# A nanobody against a MoaD/ThiS family protein

An arginine on one of the target's helices is the landmark of this site: in the starting model, the nanobody surrounds it with a glutamate, a threonine and several aromatic side chains. The target is a MoaD/ThiS family protein from Actinomycetes. Every structure and every change in binding described here comes from computation, not from measurement.

Target sequence: MAHRAVDDQQNQTASESPRVTVRYWAAARAAAGVDEETIFGRNVAEVLTAAVRAHDGDLRFERVLRLSSILVGEAPVGTRELETVVVESGDVLEILPPFAGG

Starting nanobody: QVQLVESGGGLVQAGGSLRLSCAASESILSFLEMGWFRQAPGPEREFVATILRSSGGTYYRNSVKGRFTISRDNAKNTVYLQMNNMKPEDTAVYYCAAARLDGSGTFDLEYYWGQGTQVTVSS

Predicted structure:
Amino acid sequence: MAHRAVDDQQNQTASESPRVTVRYWAAARAAAGVDEETIFGRNVAEVLTAAVRAHDGDLRFERVLRLSSILVGEAPVGTRELETVVVESGDVLEILPPFAGG
Amino acid sequence: QVQLVESGGGLVQAGGSLRLSCAASESILSFLEMGWFRQAPGPEREFVATILRSSGGTYYRNSVKGRFTISRDNAKNTVYLQMNNMKPEDTAVYYCAAARLDGSGTFDLEYYWGQGTQVTVSS
């Protein structure tokens, strides 16, 4: 698996933010170009926003994230508002795009 | 409703520095994210730098890392972009941007934009 270390480079506030792993599956992995990467953020919305910025705002990548289901560990985010889903260092977000890709 | 006003643009020689400011009409903590995008001659507006509300985490386009720094002053509802060691390829109209989730329940960002400020880097 390729691991992107972009979030270790120049993030001056990284020591105060939870450090999470974002793991991409299927079409999300294809759009991301890596299997997983480390992203900093306090909630799911921030982590996903930061992931988009780590990919220079790639529109295909952003679209795949918008369509994907999100797990925090084994727990689906489900219908919760993304900004309310708090994350902790060591958490893993699983990005699961729709099976039938569009 | 939401108003973002950029200032600080202008002409600078290569290797020089500029500082952009963006004043918001409401609390900058009301947005998930604030930052800067730019549009060079050509069709596409590209991400430059952002700062996240809760974490205060900062993210940069790869080509500006180490040269540009985003910061904020919450009391003044202002976000700044310090641009050092500027290069001709940094020439663009720079836009302040703010983003919120659009309320749909999915990861779908609603963007608010300033009017833009021209930055020109001469060689």
């Amino acid at each position: 698996m390729a691991h992107r270390a972009v979030d270790d480079q120049q993030n001056q506030t990284a020591s105060e933010s939870p450090r999470v792993t974002v793991r991409y599956w299927a079409a999300a992995r294809a759009a991301a170009g890596v299997d997983e990467e480390t992203i900093f953020g306090r909630n799911v919305a921030e982590v996903l926003t930061a992931a988009v910025r780590a990919h220079d705002g790639d529109l295909r990548f952003e679209r795949v994230l918008r369509l994907s289901s999100i797990l925090v560990g084994e727990a689906p985010v489900g219908t919760r508002e993304l900004e309310t889903v708090v994350v902790e260092s060591g958490d893993v977000l699983e990005i699961l795009p729709p099976f039938a890709g569009g | 409703q939401v108003q973002l006003v950029e200032s600080g643009g202008g002409l600078v020689q290569a290797g020089g520095s500029l500082r952009l400011s963006c004043a918001a009409s409401e609390s900058i903590l009301s947005f998930l994210e604030m930052g800067w995008f730019r549009q060079a001659p050509g069709p596409e507006r590209e991400f430059v730098a952002t700062i996240l509300r809760s974490s205060g985490g900062t993210y940069y386009r790869n080509s500006v890392k180490g040269r540009f720094t985003i910061s904020r002053d919450n009391a003044k509802n202002t976000v700044y972009l310090q641009m050092n060691n500027m290069k001709p390829e940094d020439t663009a109209v720079y836009y302040c941007a703010a983003a919120r989730l659009d309320g749909s329940g999915t990861f779908d960002l609603e963007y608010y934009w300033g009017q833009g400020t021209q930055v020109t880097v001469s060689s």

Residues are numbered sequentially along each chain, not by an antibody scheme. The landmark is target Arg53, and the binder happens to have an Arg53 of its own. Edits are always to the binder, and each trial is compared with the reference, the best design up to that point.

## Target Arg53 and the edges of the site

Trial 1 combines E33N in CDR1 with R53I in CDR2. Binder Glu33 packs on target Thr49 and forms a salt bridge with target Arg53, while binder Arg53 pairs with target Glu83. Predicted affinity falls sharply, and the variant has no reliable docked position. Both edits remove a complementary charge, a plausible cause, though their shares cannot be separated.

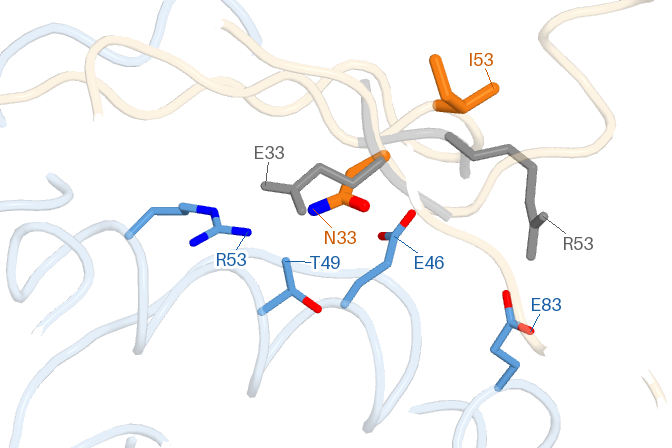
E33N and R53I overlaid on the reference pose near target Thr49, Arg53 and Glu83, with old side chains gray, new ones orange and target residues blue. Each close-up shows one of several predicted models, with close polar atoms joined by dashes; the text counts only contacts that most of the models share.

Trial 2 makes L109F and Y111N in CDR3. Leu109 only brushes target Thr49, Arg53 and Glu62, and Tyr111 hydrogen-bonds to target Arg53. Predicted binding is much weaker, with no trustworthy model of the complex. Asparagine is probably too short to replace the tyrosine's bond, and phenylalanine may crowd its surroundings.

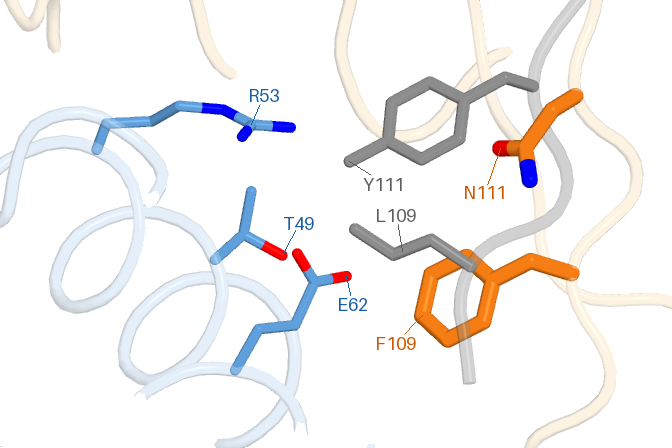
Y111N and L109F overlaid on the reference pose beside target Thr49, Arg53 and Glu62.

In trial 3, G57F changes a CDR2 glycine that grazes target Asn11 and Thr13, and L101E changes a CDR3 leucine lightly touching target Ala45, Leu82 and Glu83. The result is a large fall in predicted affinity and an uncertain pose. The ring may be too bulky for position 57, or the new carboxylate may sit badly among nonpolar side chains and another glutamate. The starting design remains the reference.

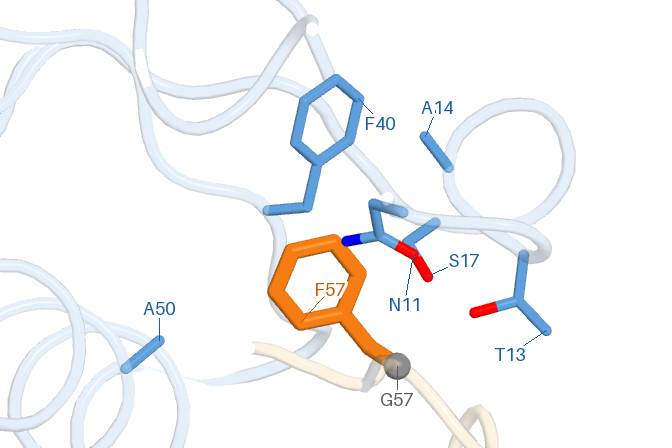
G57F overlaid on the reference pose among target Asn11, Thr13, Ala14 and Phe40.

## CDR3 and its neighbors

Trial 4 is the single edit T106R, at a CDR3 threonine in slight contact with target Arg66 and Leu82. Predicted affinity rises, and this variant becomes the reference. Arg106 keeps those light contacts and also reaches target Leu67, while binder Ser54 gains packing on target Glu46. No new salt bridge appears, and such small contact changes do not really explain the gain.

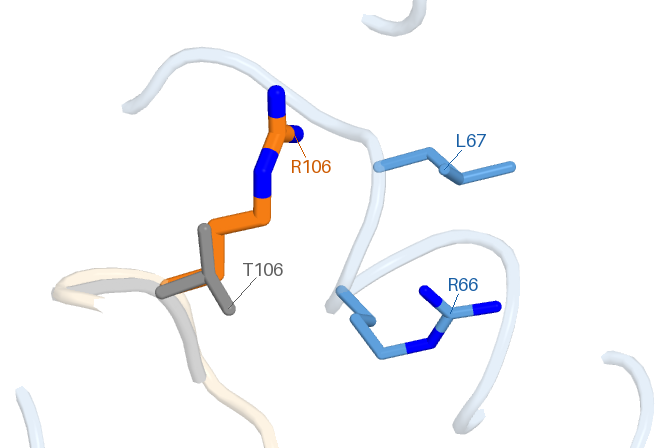
T106R beside target Arg66 and Leu67.

Trial 5 pairs Y59F in CDR2 with G103S in CDR3. Tyr59 packs on target Ala50 and Arg53, and Gly103 has no consistent partner. Predicted binding is essentially unchanged, so neither edit is kept. Phe59 preserves the packing, Ser103 grazes target Glu81, and binder Ser54 rearranges its contact with target Glu46. The ring at position 59 appears to matter more than its hydroxyl.

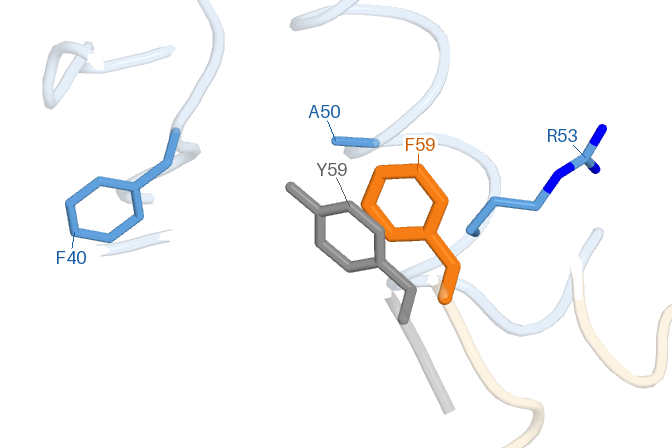
Y59F near target Phe40, Ala50 and Arg53.

Trial 6 tries L101F with F107T. Leu101 now packs on target Leu82, and Phe107 lies against a largely hydrophobic patch of target Leu48, Thr49, Val52, Leu65 and Leu82. Predicted affinity drops steeply, and the binder cannot be placed with confidence. A small, polar threonine would leave much of that patch uncovered, although the larger side chain at 101 may contribute.

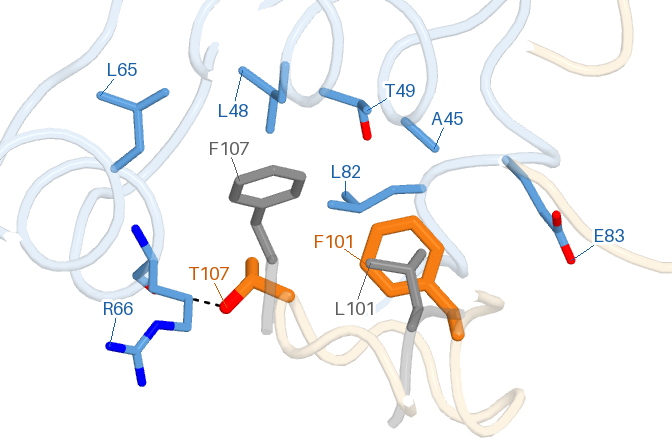
F107T and L101F with target Ala45, Leu48, Thr49, Leu65 and Leu82.

Trial 7 introduces D108L and Y111H. Asp108 packs and forms a salt bridge with target Arg66, and Tyr111 holds its hydrogen bond to target Arg53. Far weaker binding is predicted, without a dependable pose. Leucine cannot pair with a charge and histidine has less reach than tyrosine, so both target arginines may lose a partner.

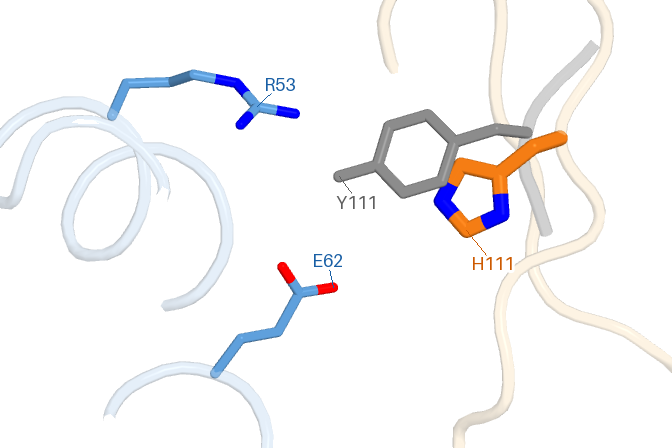
Y111H overlaid on the reference pose near target Arg53 and Glu62.

## The helix from target Glu46 to Arg53

Trial 8 brings together S55R and Y111I. Ser55 in CDR2 hydrogen-bonds to target Glu46 through both backbone and side chain, and Tyr111 bonds to target Arg53. Predicted affinity falls a long way, and the docking is uncertain. Arginine could in principle pair with the glutamate, but it may be too long for this spot and would lie near target Arg42. Isoleucine, meanwhile, has no polar group to offer.

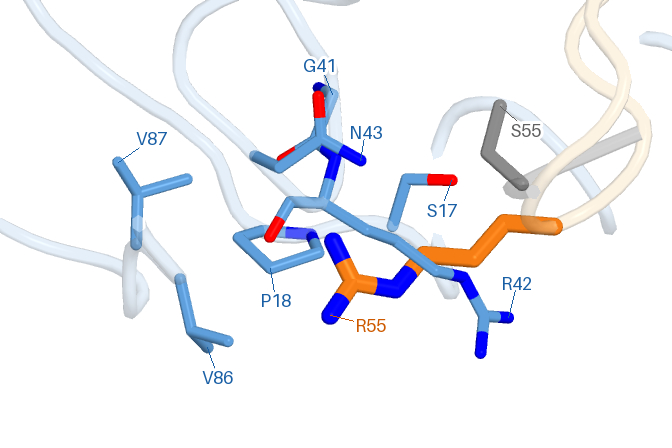
S55R overlaid on the reference pose near target Gly41, Arg42 and Asn43.

The edits in trial 9 are E33Q and S54T. Glu33 packs on target Thr49 and pairs with target Arg53, while Ser54 packs on target Glu46 and bonds to it through the backbone. Predicted binding weakens greatly, leaving no credible pose. Glutamine keeps the shape of glutamate without the charge, so this result, like trial 1, suggests that the salt bridge matters. Threonine's extra methyl could also disturb CDR2.

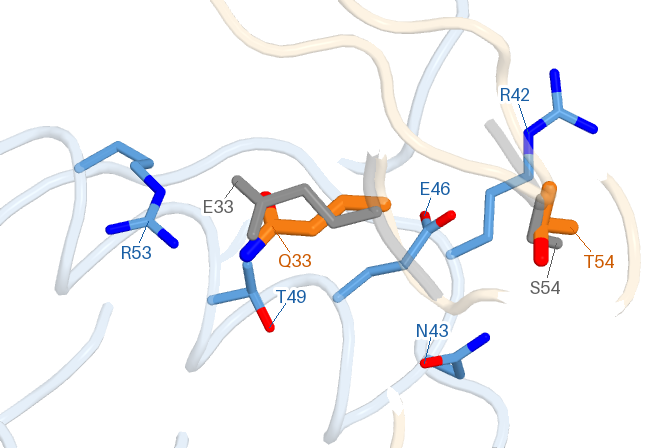
E33Q and S54T overlaid on the reference pose with target Arg42, Glu46, Thr49 and Arg53.

Trial 10 makes R106K and F107L. Arg106 skims target Arg66, Leu67 and Leu82, and Phe107 covers the hydrophobic patch. Predicted affinity falls. Lys106 keeps similar light contacts and adds target Ser68, but Leu107 packs only on target Leu48 and Leu82, giving up Thr49, Val52 and Leu65. Binder Glu33 and Ser54 also lose packing. The likeliest reading is that leucine has suitable chemistry but too little surface.

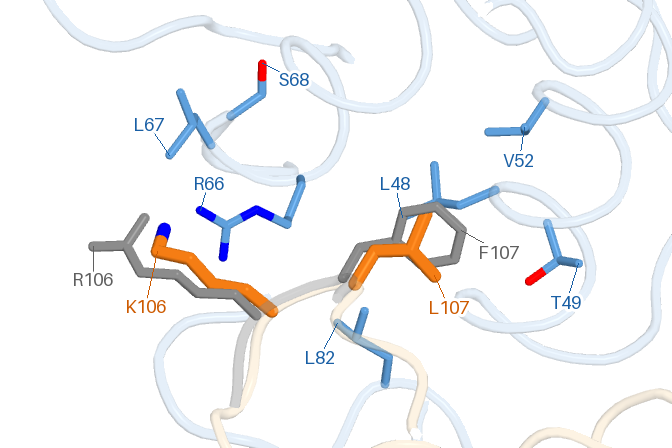
F107L and R106K with target Leu48, Thr49, Val52, Arg66 and Leu82.

Trial 11 tests R53L alone, at the binder arginine that pairs with target Glu83. Predicted affinity holds about level, and the reference stays. Leu53 makes no lasting contact, and binder Leu32 and Ser54 lose contacts with target Glu83 and Glu46, respectively. Binder Tyr59 and Tyr111 gain packing on target Gln10 and Glu62. This salt bridge seems dispensable, perhaps because water competes for it, which shifts suspicion in trial 1 toward E33N.

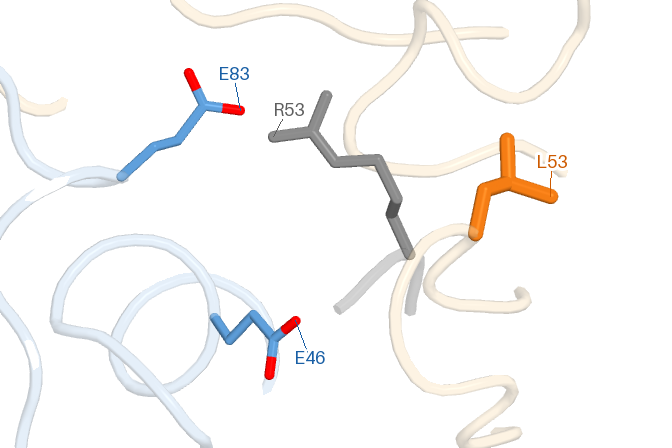
R53L near target Glu46 and Glu83.

## CDR2 and the nonpolar contacts

Trial 12 combines T50Q and T58Y, at CDR2 threonines that lightly touch target Arg53 and Gln10, respectively. Predicted binding is weaker. Gln50 now packs on target Arg53, Tyr58 skims the target from Gln10 to Thr13, and binder Ser54 trades packing on target Glu46 for a hydrogen bond. The contacts give no clear reason for the loss, and the added touches evidently do not prevent it.

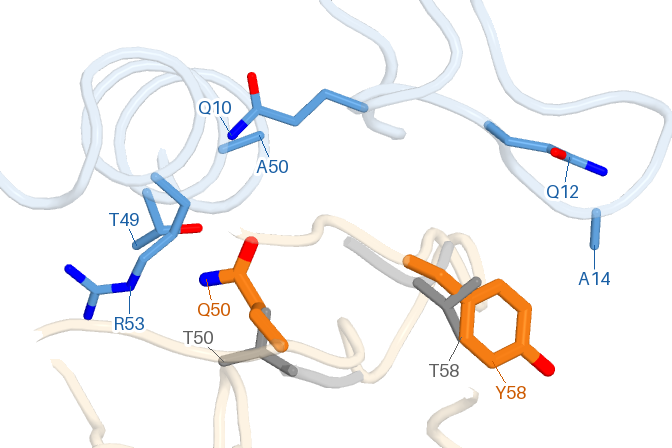
T58Y and T50Q with target Gln10, Gln12, Thr49 and Arg53.

Trial 13 makes only L52K, where the CDR2 leucine packs on target Glu46 and Thr49. A large drop in predicted affinity follows, with no well-defined pose. Despite the nearby glutamate, this position seems to call for nonpolar packing against the helix. Lysine would probably have to bury its charge there.

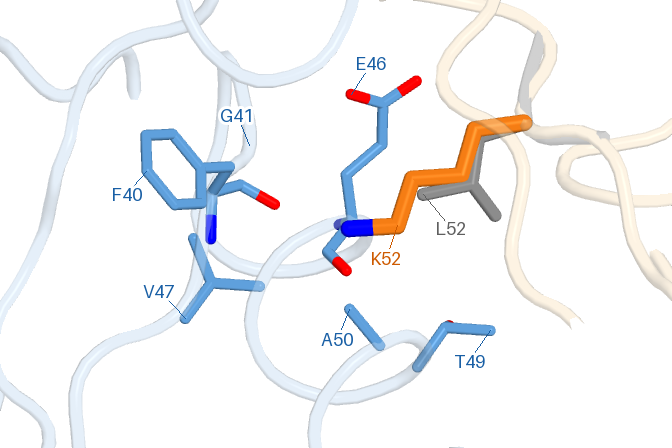
L52K overlaid on the reference pose near target Glu46, Thr49 and Ala50.

Trial 14 pairs L32I with R106Q. Leu32 in CDR1 packs on target Ala45, Glu46 and Glu83, and Arg106 brushes target Arg66, Leu67 and Leu82. Predicted binding is far weaker. Ile32 and binder Ser54 both lose packing on target Glu46, and Gln106 no longer reaches target Leu67. Isoleucine's branching near the backbone may fit less well, but these changes look too modest to account for so large a fall.

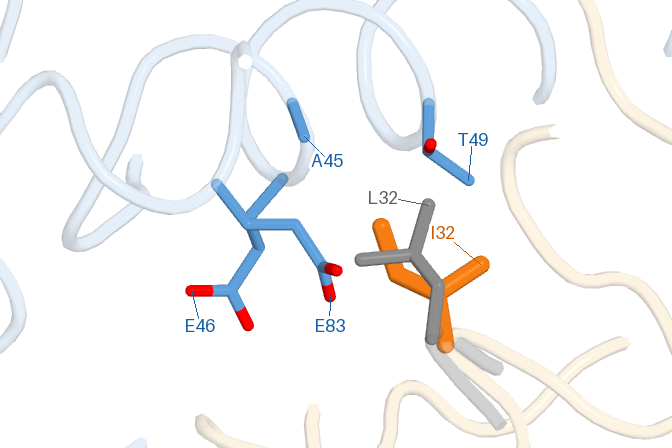
L32I with target Ala45, Glu46, Thr49 and Glu83.

Trial 15 is F107R by itself, at the ring that covers target Leu48, Thr49, Val52, Leu65 and Leu82. Predicted affinity plunges, and no convincing complex emerges. This loss belongs to position 107 alone. Taken with the threonine and leucine variants, it suggests that the patch needs a side chain that is both large and nonpolar.

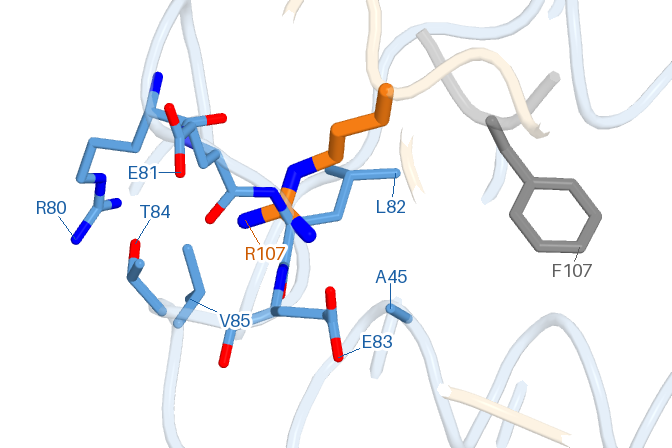
F107R overlaid on the reference pose near target Ala45, Glu81, Leu82 and Glu83.

Trial 16 makes L52F and G57N. Leu52 packs on target Glu46 and Thr49, and Gly57 just grazes target Thr13. Predicted binding is stronger, and both edits join T106R in the reference. Phe52 extends the packing to target Ala50, while Asn57 hydrogen-bonds to target Ser17, Glu46 and the backbone of Ala14. Binder Phe107 and Tyr111 gain packing on target Arg66 and Glu62, though Glu33 and Ser54 lose some contacts. A broader nonpolar face and a compact amide both plausibly help, but neither is tested alone.

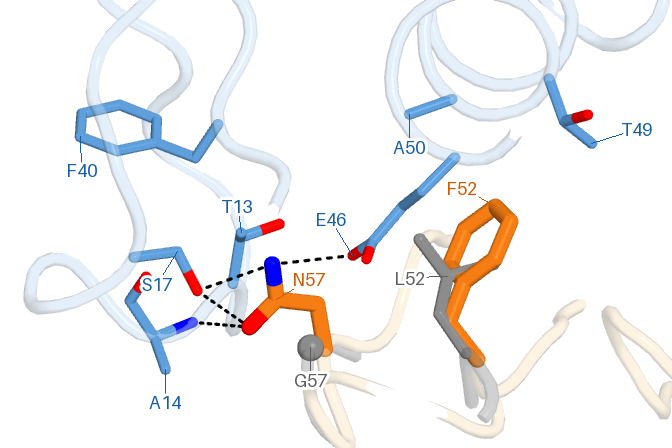
L52F and G57N with target Ala14, Ser17, Glu46, Thr49 and Ala50.

## The flanks of CDR3

Trial 17 combines D108S and Y111G. Asp108 packs on target Arg66, and Tyr111 now hydrogen-bonds to target Arg53 and Glu62 and packs on the latter. Predicted affinity falls heavily. Ser108 hardly reaches target Arg66, and Gly111 has no steady contact. In CDR2, binder Ser54 and Asn57 lose bonds to target Arg42 and Glu46, respectively. Shortening the CDR3 side chains may therefore shift the whole binder.

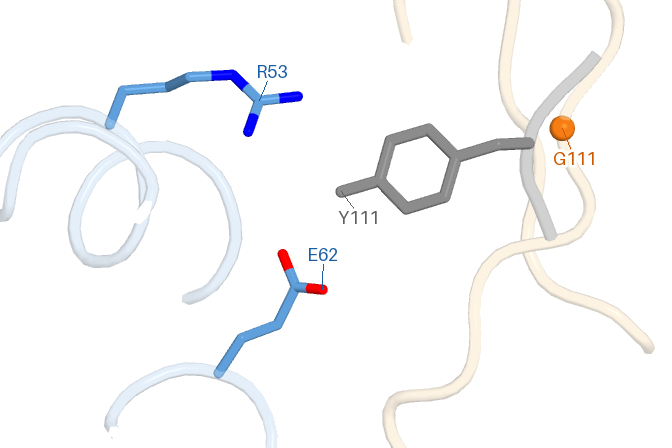
Y111G near target Arg53 and Glu62.

Trial 18 makes R100Y and G103S, at CDR3 positions with no consistent target contact. Predicted affinity rises, and both edits are carried forward. Tyr100 still has no steady partner, but Ser103 packs on target Glu81. Binder Tyr59, Asn62 and Leu109 gain packing on target Ala54, Asp56 and Thr49, respectively, while contacts with target Phe40, Arg42 and Arg66 are lost elsewhere. G103S brought no gain alongside Y59F in trial 5, so Tyr100 may act by reshaping the loop, but the backgrounds differ and the credit cannot be assigned.

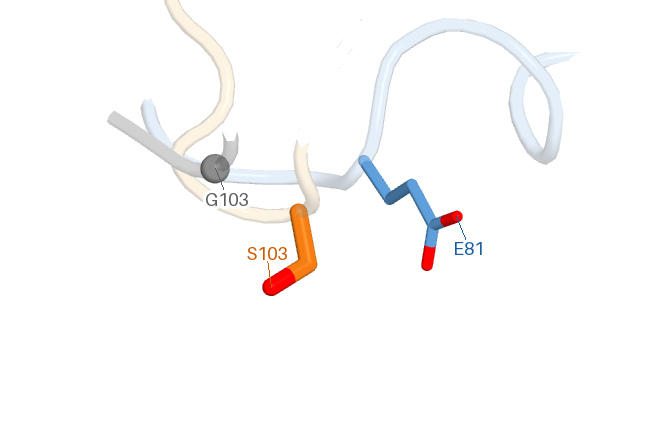
G103S beside target Glu81.

## The resulting interface

The best design is that of trial 18, carrying L52F, G57N, R100Y, G103S and T106R. Its predicted binding is far stronger than that of the start, and its interface is modelled with confidence.

Final nanobody: QVQLVESGGGLVQAGGSLRLSCAASESILSFLEMGWFRQAPGPEREFVATIFRSSGNTYYRNSVKGRFTISRDNAKNTVYLQMNNMKPEDTAVYYCAAAYLDSSGRFDLEYYWGQGTQVTVSS

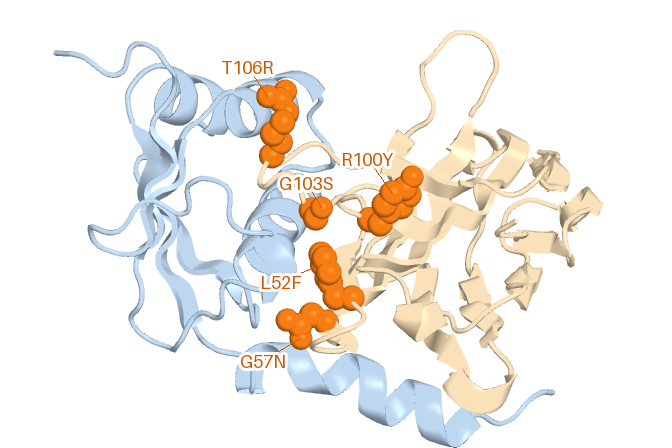
The whole final complex, with the target pale blue, the binder pale orange and side chains that differ from the start as orange spheres.

The predictions favor a binder that covers the helix from target Ala45 to Ala54 with nonpolar side chains. The firmest evidence concerns binder position 107, where phenylalanine spans the patch around target Leu48, Val52, Leu65 and Leu82, and position 52, where leucine or phenylalanine lies over target Glu46 and Thr49. An aromatic ring at 59 completes this cover.

Around that core, the favored designs meet target Arg53 with a glutamate at 33 and a tyrosine at 111, and target Arg66 with an aspartate at 108. They keep compact polar residues, Ser54, Ser55 and Asn57, facing target Arg42, Glu46 and the N-terminal stretch. These preferences are less certain because they come from paired edits, as do those for Leu32, Tyr100 and Ser103. Arginine is favored over threonine at 106 for unclear reasons, whereas the salt bridge from binder Arg53 appears optional.

The changes to avoid, by these predictions, are a positive charge at 52 or 107, a smaller side chain at 107, and probably any edit that deprives target Arg53 of its acidic or tyrosine partner.